A phenylalanine sits on a helix of the target, an mRNA interferase from Lachnospiraceae, with an isoleucine, a lysine and an asparagine close by. Facing it is our binder, an antibody Fv, numbered sequentially along each chain. Every structure and binding outcome here comes from a model; none is measured.

Target sequence: MLVVQRGDIYLADLGEGVGSEQRGERPVLIVQNNKGNIFSPTVTVLPITTKIHKSEGMPTHVIIDDLKVLTEKSAIMAEQITTIDKTKLIRKLGILDKQFMSKVVNPKLLIQLGFYVEDKKEWRKHY

Starting binder: VH: QVQLVQSGAEVKKPGASVKVSCKASGYTFTSHAIHWVRQAPGQGLEWMGYIYPKSGGTKYAQNFQDRVTMTRDTSISTAYMELSRLRSDDTAVYYCARGGNWDTFSGGLLYWGQGTTVTVSS VL: DIVMSQSPSSLSASVGDRVTITCKSSESLADPDTGESFLAWYQQKPGKSPKLLIYWGSRRESGVPDRFSGSGSGTDFTLTISSLQPEDFATYYCQQVYNAFTFGQGTKLEIK

Modelled complex:
């Protein structure tokens, strides 16, 4: 069933971007709630990059290495959160499990948005 | 206030096509999908598909996949549903509908057009 | 596409009766994150467009009387009218809003 769901990884066309924005075709993580995923023409996403050397010391990055959906070790960039039209989604690559979303990704989103998040070091070693 | 106003009744012969229009007002036309739903006389509601007006992207019900085309003209805030190769059992009232606002998370088809009667007879 | 099955297809009841209509889906309609059900209920009177009653399985749309309630989860759902009123005689439809938005076949509620 092809429903855009929170935790999905899609290949997406981010276009040209402006300045430091992420651009081009790349994997994105869907972080929008599922009501929005059904009823909105747009989705909120986190871009994924293979340039992981830039992730050192970044409190808003999540390193992923063992996902069957990506061919290279990659970083999810919560600070690059953006909204795109659903037609920019090209194809589904896979889905992250619910536990990884709640315990690893969500804390990084909260850090980016200025919420307090308790720093538990074991969370940062995943993937 | 959100309104969906449809084109008038149509009488068609088998094998023809029909194109029903749905003009939207009271909101930003490109912000919500337009759904099409039909109802044959004395029968239930049948979902046909939807269109995202900004992109033109569509999703069709399996039963209509090979005969339906949904389009729109964003300059006049109007959606269209075209059904081809009409049969007598396509005689129905055809509705356009919009879901609730995403910001209120209303999870159904909240706004409905008045319906367009299409009669297919020889 | 997800198949929606309603029962009964019709029923007769009197003013003041408690009425229960059921709807079953071929696949779970649960939001994997929240557990909320992607199911809506509609009322339709002859010659009129459908009116949304219930969404997310159990939430009443604005202006819908509190005698209407939705319940259930997963694949099994119920619309209940706790005390039937004269204006409630209509046909009722469930709809899944999870994928491809299919309707149940309807339940006609008639006055006894």
């Amino acid at each position: 069933m092809l429903v855009v769901q929170r935790g999905d990884i899609y290949l997406a066309d981010l276009g040209e971007g402006v300045g430091s924005e992420q651009r081009g075709e790349r994997p994105v993580l869907i972080v929008q709630n599922n009501k929005g995923n059904i009823f909105s023409p747009t989705v909120t996403v986190l871009p994924i990059t293979t340039k992981i050397h830039k992730s050192e010391g970044m409190p808003t990055h999540v390193i992923i290495d063992d996902l069957k959906v990506l061919t290279e070790k990659s970083a999810i960039m919560a600070e690059q959160i953006t909204t795109i039209d659903k037609t920019k989604l090209i194809r589904k690559l896979g889905i992250l499990d619910k536990q990884f979303m709640s315990k690893v990704v969500n804390p990084k989103l909260l850090i980016q948005l200025g919420f307090y998040v308790e720093d538990k070091k074991e969370w940062r070693k995943h993937y | 206030q959100v309104q969906l106003v449809q084109s008038g009744a149509e009488v068609k012969k088998p094998g023809a096509s029909v194109k029903v229009s749905c003009k939207a007002s009271g909101y930003t036309f490109t912000s919500h999908a337009i759904h099409w739903v039909r109802q044959a006389p004395g029968q239930g509601l049948e979902w046909m598909g939807y269109i995202y007006p900004k992109s033109g992207g569509t999703k069709y019900a399996q039963n209509f996949q090979d005969r339906v085309t949904m389009t729109r003209d964003t300059s006049i805030s109007t959606a269209y549903m075209e059904l081809s190769r009409l049969r007598s059992d396509d005689t129905a009232v055809y509705y356009c509908a919009r879901g609730g606002n995403w910001d209120t998370f209303s999870g159904g088809l909240l706004y409905w057009g008045q319906g367009t009667t299409v009669t297919v007879s020889s | 596409d997800i198949v929606m099955s309603q029962s009964p297809s019709s029923l007769s009841a009197s003013v003041g009766d408690r009425v229960t209509i059921t709807c079953k889906s071929s696949e779970s309609l649960a939001d994997p994150d929240t557990g909320e059900s992607f199911l809506a209920w509609y009322q339709q009177k002859p010659g009129k467009s459908p009116k949304l009653l219930i969404y997310w399985g159990s939430r009443r749309e604005s202006g819908v009387p509190d005698r209407f309630s939705g319940s259930g989860s997963g694949t099994d759902f119920t619309l209940t009218i706790s005390s039937l009123q004269p204006e409630d005689f209509a046909t009722y439809y469930c709809q899944q809003v999870y994928n491809a938005f299919t309707f149940g076949q309807g339940t006609k509620l008639e006055i006894k």

That phenylalanine is target F39, and its helix neighbours are I38, K35 and N34. Each trial is compared with the parent sequence, the best design up to that point.

## Trial 1: heavy-chain 99

Would heavy-chain G99V likely compromise the binder's hold on the target?

Result: Unlikely; the predicted hold tightens. Glycine at this CDR-H3 position makes no steady contact, whereas valine rests against target F39, probably burying more of its hydrophobic ring. G99V joins the parent sequence.

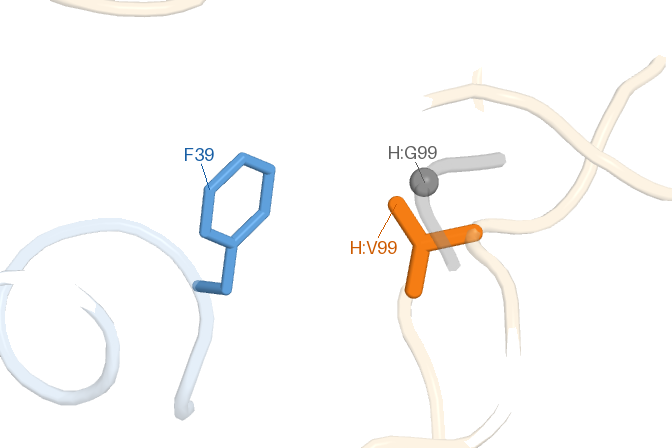
Heavy-chain G99V beside target F39, with the old side chain gray, the new one orange and target residues blue. Here and below, any dashes link polar atoms that lie close in one sampled model; the text counts only contacts that most of the models share.

## Trial 2: light-chain 98

Does light-chain Y98L reduce affinity?

Result: No, predicted affinity stays about level. In CDR-L3, leucine lies against target M1 and L2 just as tyrosine does, suggesting that the ring and hydroxyl are dispensable. We keep the parent sequence.

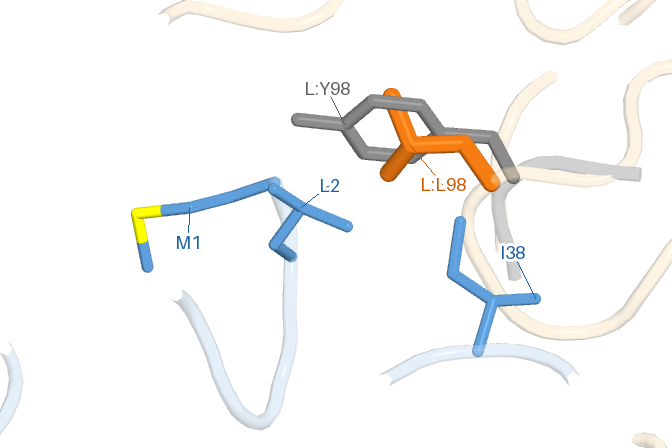
Light-chain Y98L with target M1, L2 and I38.

## Trial 3: light-chain 97

Is light-chain V97L predicted to strengthen or weaken binding?

Result: Neither; predicted binding is about the same. Either CDR-L3 side chain meets target F39, and leucine's extra carbon brings no new partner. Valine stays.

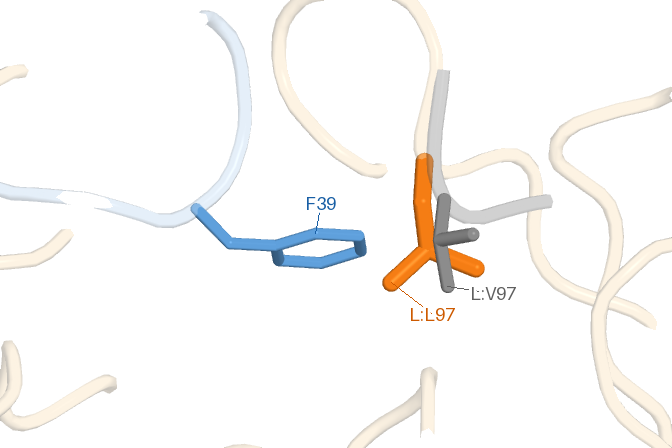
Light-chain V97L with target F39.

## Trial 4: heavy-chain 107 and light-chain 38

What do heavy-chain G107I and light-chain F38W together mean for binding?

Result: Greatly reduced predicted binding. In the parent sequence, the CDR-H3 glycine grazes target F39, while the CDR-L1 phenylalanine contacts target L2, N34, K35 and I38. The variant cannot be placed reliably. Added bulk may crowd the interface, but we cannot tell which mutation is responsible, and neither is kept.

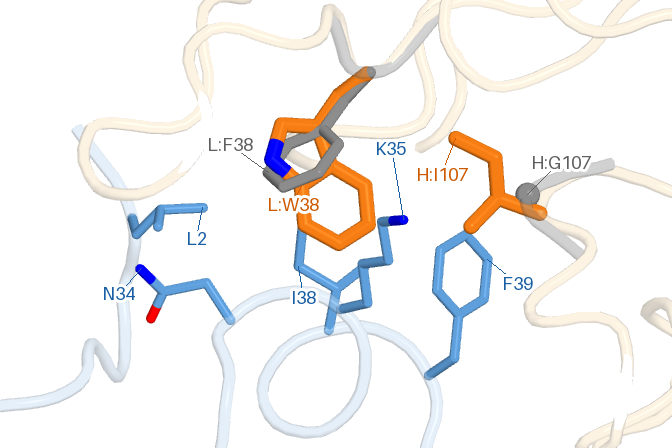
Light-chain F38W and heavy-chain G107I laid onto the parent's pose, with target L2, N34, K35, I38 and F39.

## Trial 5: light-chain 56

May I ask whether light-chain W56Y loosens the hold?

Result: No, the modelled hold becomes firmer. Both aromatic residues, in CDR-L2, lean on target K35 and F39. The smaller ring may fit more comfortably, though the unchanged partners do not explain the gain. W56Y is carried forward.

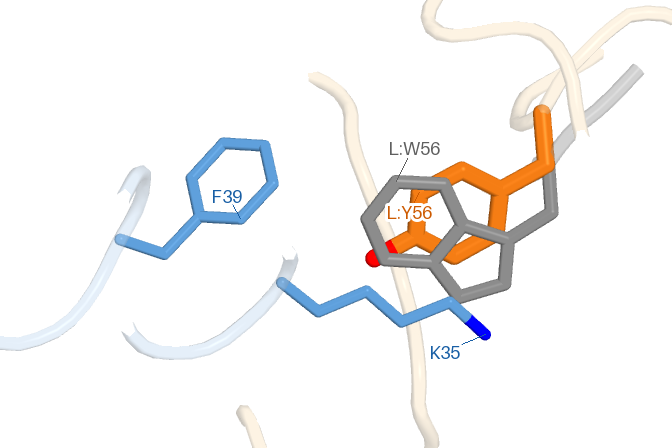
Light-chain W56Y with target K35 and F39.

## Trial 6: light-chain 101

Would you say light-chain F101V raises binding?

Result: It doesn't; predicted binding falls sharply. This CDR-L3 phenylalanine covers target I38 and F39, and with valine no dependable pose emerges. Valine is hydrophobic too, but probably too short to reach that patch. Phenylalanine stays.

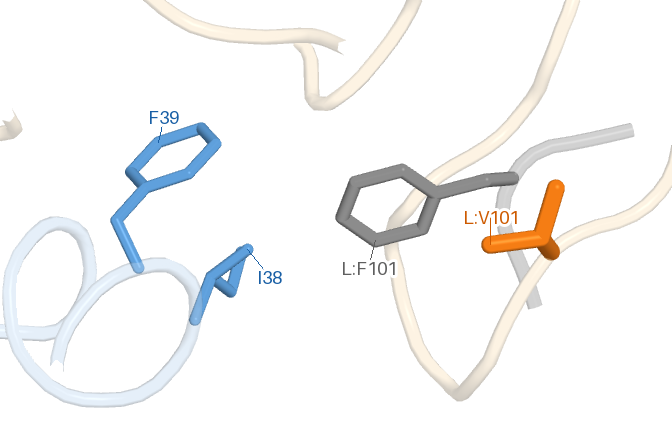
Light-chain F101V with target I38 and F39.

## Trial 7: light-chain 99

Would light-chain N99E likely compromise the hold?

Result: Yes, the predicted hold weakens. The CDR-L3 asparagine hydrogen-bonds to the backbone of target M1; glutamate instead lies against target V3. Elsewhere, heavy-chain W102 gains contact with target S40, and light-chain Y98 hydrogen-bonds to the backbone of target L2. These additions apparently fail to compensate, and the mutation is dropped.

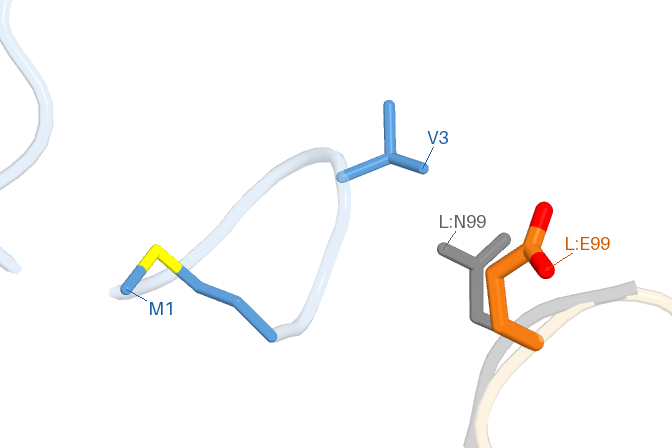
Light-chain N99E with target M1 and V3.

## Trial 8: heavy-chain 52

Does heavy-chain Y52D reduce affinity?

Result: Yes, computed affinity falls. The CDR-H2 tyrosine nestles against target S40, P41 and K86, hydrogen-bonding to K86 and the S40 backbone. Aspartate keeps only the P41 contact and brings its negative charge near target D85. Lost contacts and repulsion probably both contribute, and tyrosine stays.

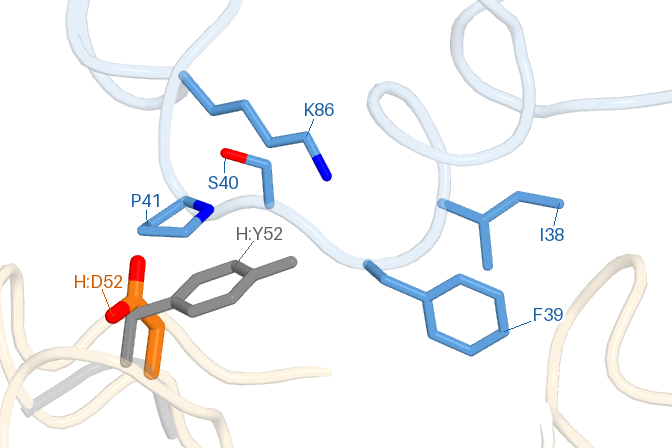
Heavy-chain Y52D with target I38, F39, S40, P41 and K86.

## Trial 9: light-chain 27

Should we expect light-chain E27S to strengthen or weaken binding?

Result: Neither; predicted binding hardly moves. Serine in CDR-L1 loses glutamate's hydrogen bond to the backbone of target M1, and light-chain N99 loses its bond there too, while light-chain P32 gains contact with target Q5. Those bonds therefore look expendable, so N99E may suffer for some other reason, such as its charge. The parent sequence stands.

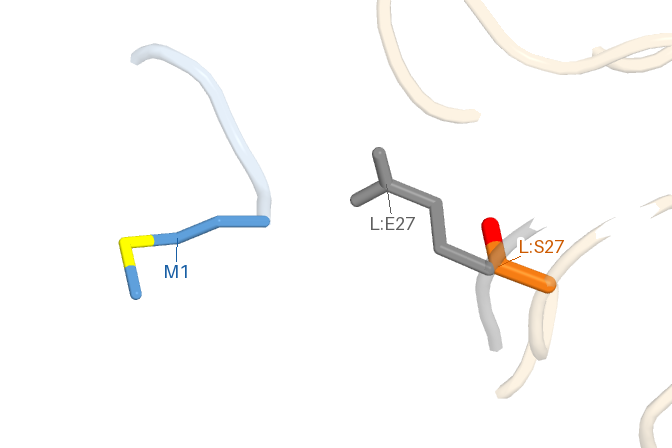
Light-chain E27S with target M1.

## Trial 10: light-chain 38

How would you sum up the effect of light-chain F38V?

Result: Much weaker predicted binding. Phenylalanine spans target N34, K35 and I38, and the valine variant has no trustworthy placement. A short, branched side chain probably cannot replace a flat ring along this helix. The mutation is dropped.

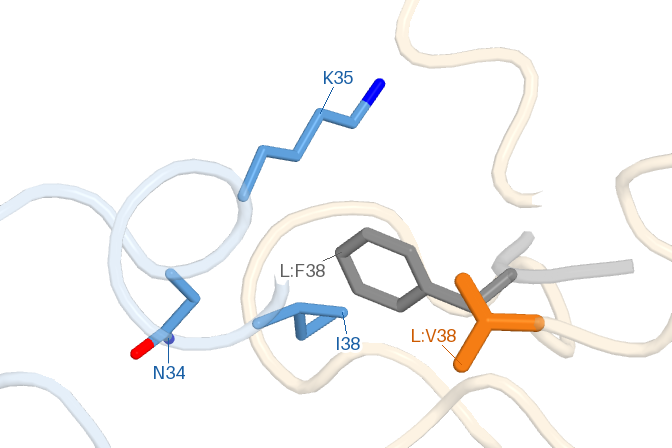
Light-chain F38V with target N34, K35 and I38.

## Trial 11: light-chain 98

May I ask whether light-chain Y98W reduces the hold?

Result: Yes, the modelled hold is greatly reduced. Tryptophan leaves target M1 and L2 for Q5, N34 and I38. Light-chain E27 and N99 lose their bonds to target M1, and light-chain P32 loses target L2. Since leucine is tolerated here, the larger ring system seems too bulky to sit beside the target's N-terminus. It is not kept.

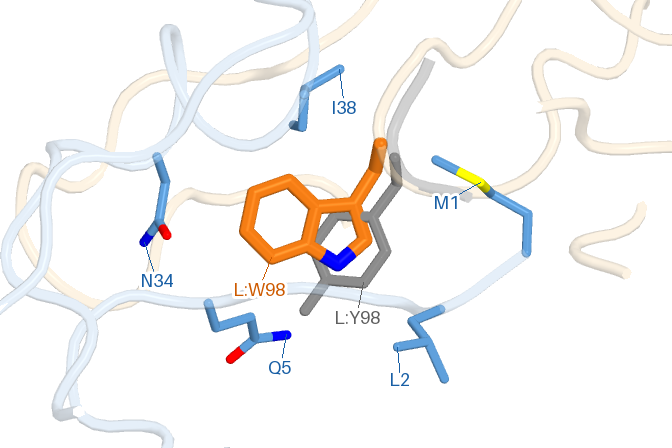
Light-chain Y98W with target M1, L2, Q5, N34 and I38.

## Trial 12: heavy-chain 105 and light-chain 38

Can you say whether heavy-chain F105L with light-chain F38V raises binding?

Result: It doesn't; predicted binding drops steeply. The CDR-H3 phenylalanine only brushes target K35, while light-chain F38 lies across target N34, K35 and I38. The variant's pose is uncertain. F38V alone already causes a large loss, so we learn little about F105L. Neither is kept.

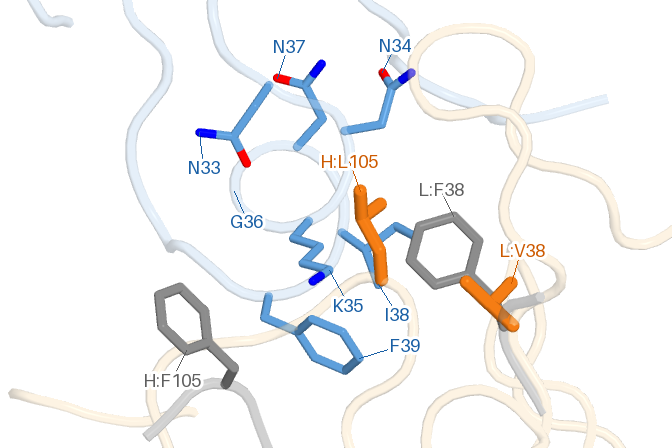
Heavy-chain F105L and light-chain F38V laid onto the parent's pose, with target N33 through F39.

## Trial 13: light-chain 59 and 98

Would light-chain R59K with light-chain Y98L likely compromise the hold?

Result: Unlikely; the hold is predicted to tighten. In CDR-L2, lysine, like arginine, leaves a positive charge near target K35, and leucine keeps tyrosine's contacts with target M1 and L2. These contacts do not explain the gain. Y98L alone is neutral on an earlier parent sequence, which hints at R59K or the combination, but R59K is never tested alone. Both are carried forward.

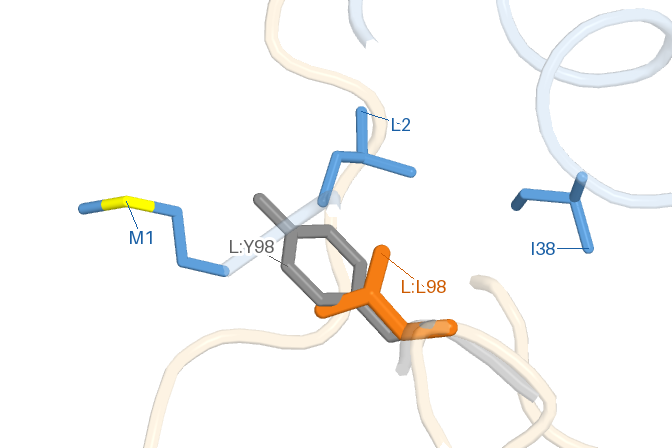
Light-chain Y98L with target M1, L2 and I38.

## Trial 14: light-chain 38

Does light-chain F38M reduce affinity?

Result: Yes, predicted affinity falls a long way. Without the ring against target N34, K35 and I38, no convincing arrangement appears. Methionine is hydrophobic and longer than valine, yet it also fails, suggesting that phenylalanine's rigid, flat shape matters. The parent sequence stands.

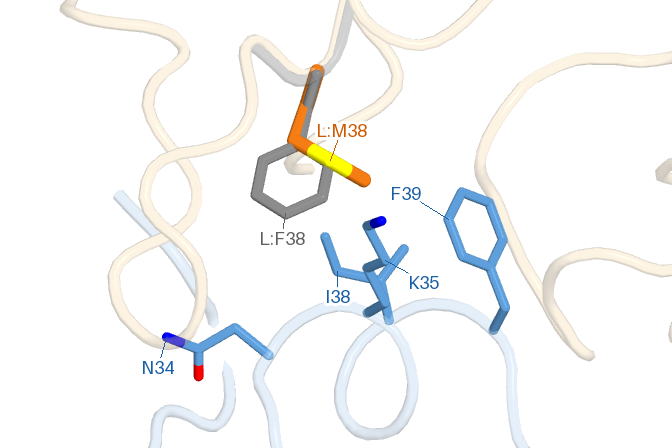
Light-chain F38M laid onto the parent's pose, with target N34, K35, I38 and F39.

## Trial 15: heavy-chain 31

Is heavy-chain S31F predicted to strengthen or weaken binding?

Result: Neither; predicted binding stays much the same. Serine and phenylalanine alike only skim target P41, so this CDR-H1 position seems too peripheral for a ring to help. Serine stays.

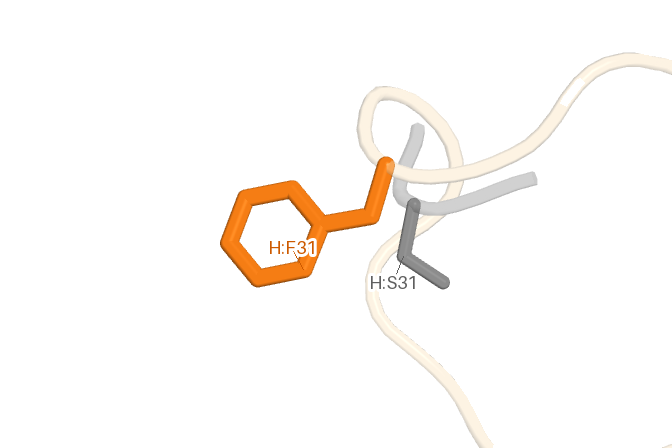
Heavy-chain S31F, with no target residue close enough to be drawn.

## Trial 16: heavy-chain 105 and light-chain 36

What is the binding consequence of heavy-chain F105Y with light-chain E36R?

Result: Severely reduced predicted binding. In the parent sequence, the phenylalanine rests on target K35, and the CDR-L1 glutamate forms a salt bridge with that same lysine. The variant has no reliable pose. Turning attraction into repulsion is a plausible cause, although neither mutation is tested alone. Both are dropped.

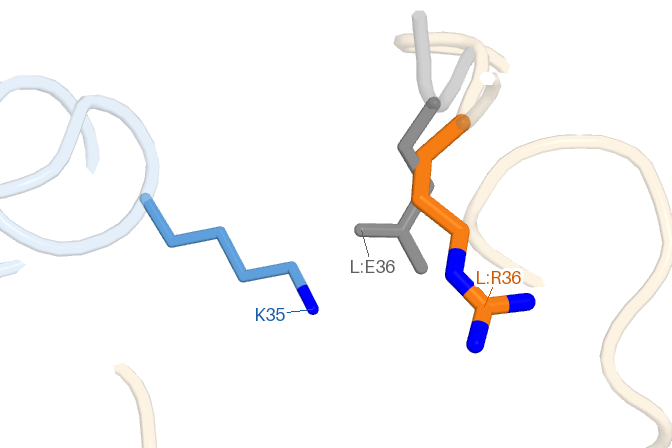
Light-chain E36R laid onto the parent's pose, with target K35.

## What does this target want?

The best design comes from trial 13 and carries heavy-chain G99V with light-chain W56Y, R59K and Y98L. Its predicted binding is far better than that of the starting binder, and its interface is modelled with moderate confidence.

Final binder: VH: QVQLVQSGAEVKKPGASVKVSCKASGYTFTSHAIHWVRQAPGQGLEWMGYIYPKSGGTKYAQNFQDRVTMTRDTSISTAYMELSRLRSDDTAVYYCARVGNWDTFSGGLLYWGQGTTVTVSS VL: DIVMSQSPSSLSASVGDRVTITCKSSESLADPDTGESFLAWYQQKPGKSPKLLIYYGSKRESGVPDRFSGSGSGTDFTLTISSLQPEDFATYYCQQVLNAFTFGQGTKLEIK

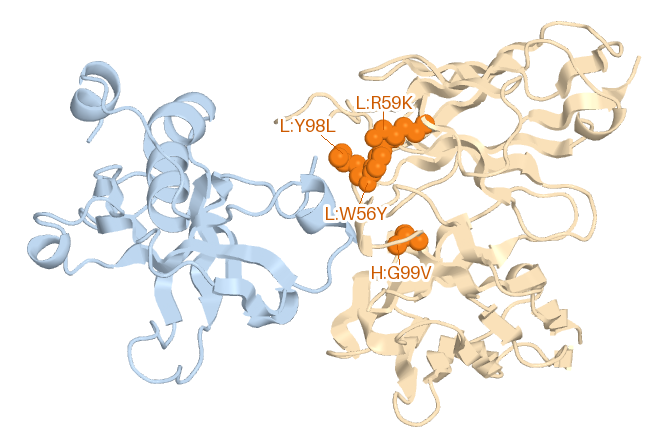
The final complex, with the target pale blue, the binder pale orange and side chains that differ from the start as orange spheres.

The predictions favor hydrophobic cover for the target helix. They point to phenylalanine at light-chain 38 across target N34, K35 and I38, and at light-chain 101 over target I38 and F39. Around target F39 they also favor valine at heavy-chain 99, tyrosine at light-chain 56, and valine or leucine at light-chain 97.

Beyond the helix, they favor tyrosine at heavy-chain 52 for packing and hydrogen bonding near target S40, P41 and K86. Leucine at light-chain 98 suits target M1 and L2, and does best together with lysine at light-chain 59. The best design also retains hydrogen bonds from light-chain D31 and D33 to target N34, untested here, and the salt bridge from light-chain E36 to target K35.

The predictions disfavor valine or methionine at light-chain 38, valine at light-chain 101, tryptophan at light-chain 98, aspartate at heavy-chain 52 and glutamate at light-chain 99. Less certainly, because the evidence comes from paired mutations, they warn against extra bulk at light-chain 38 or heavy-chain 107, and against a positive charge at light-chain 36.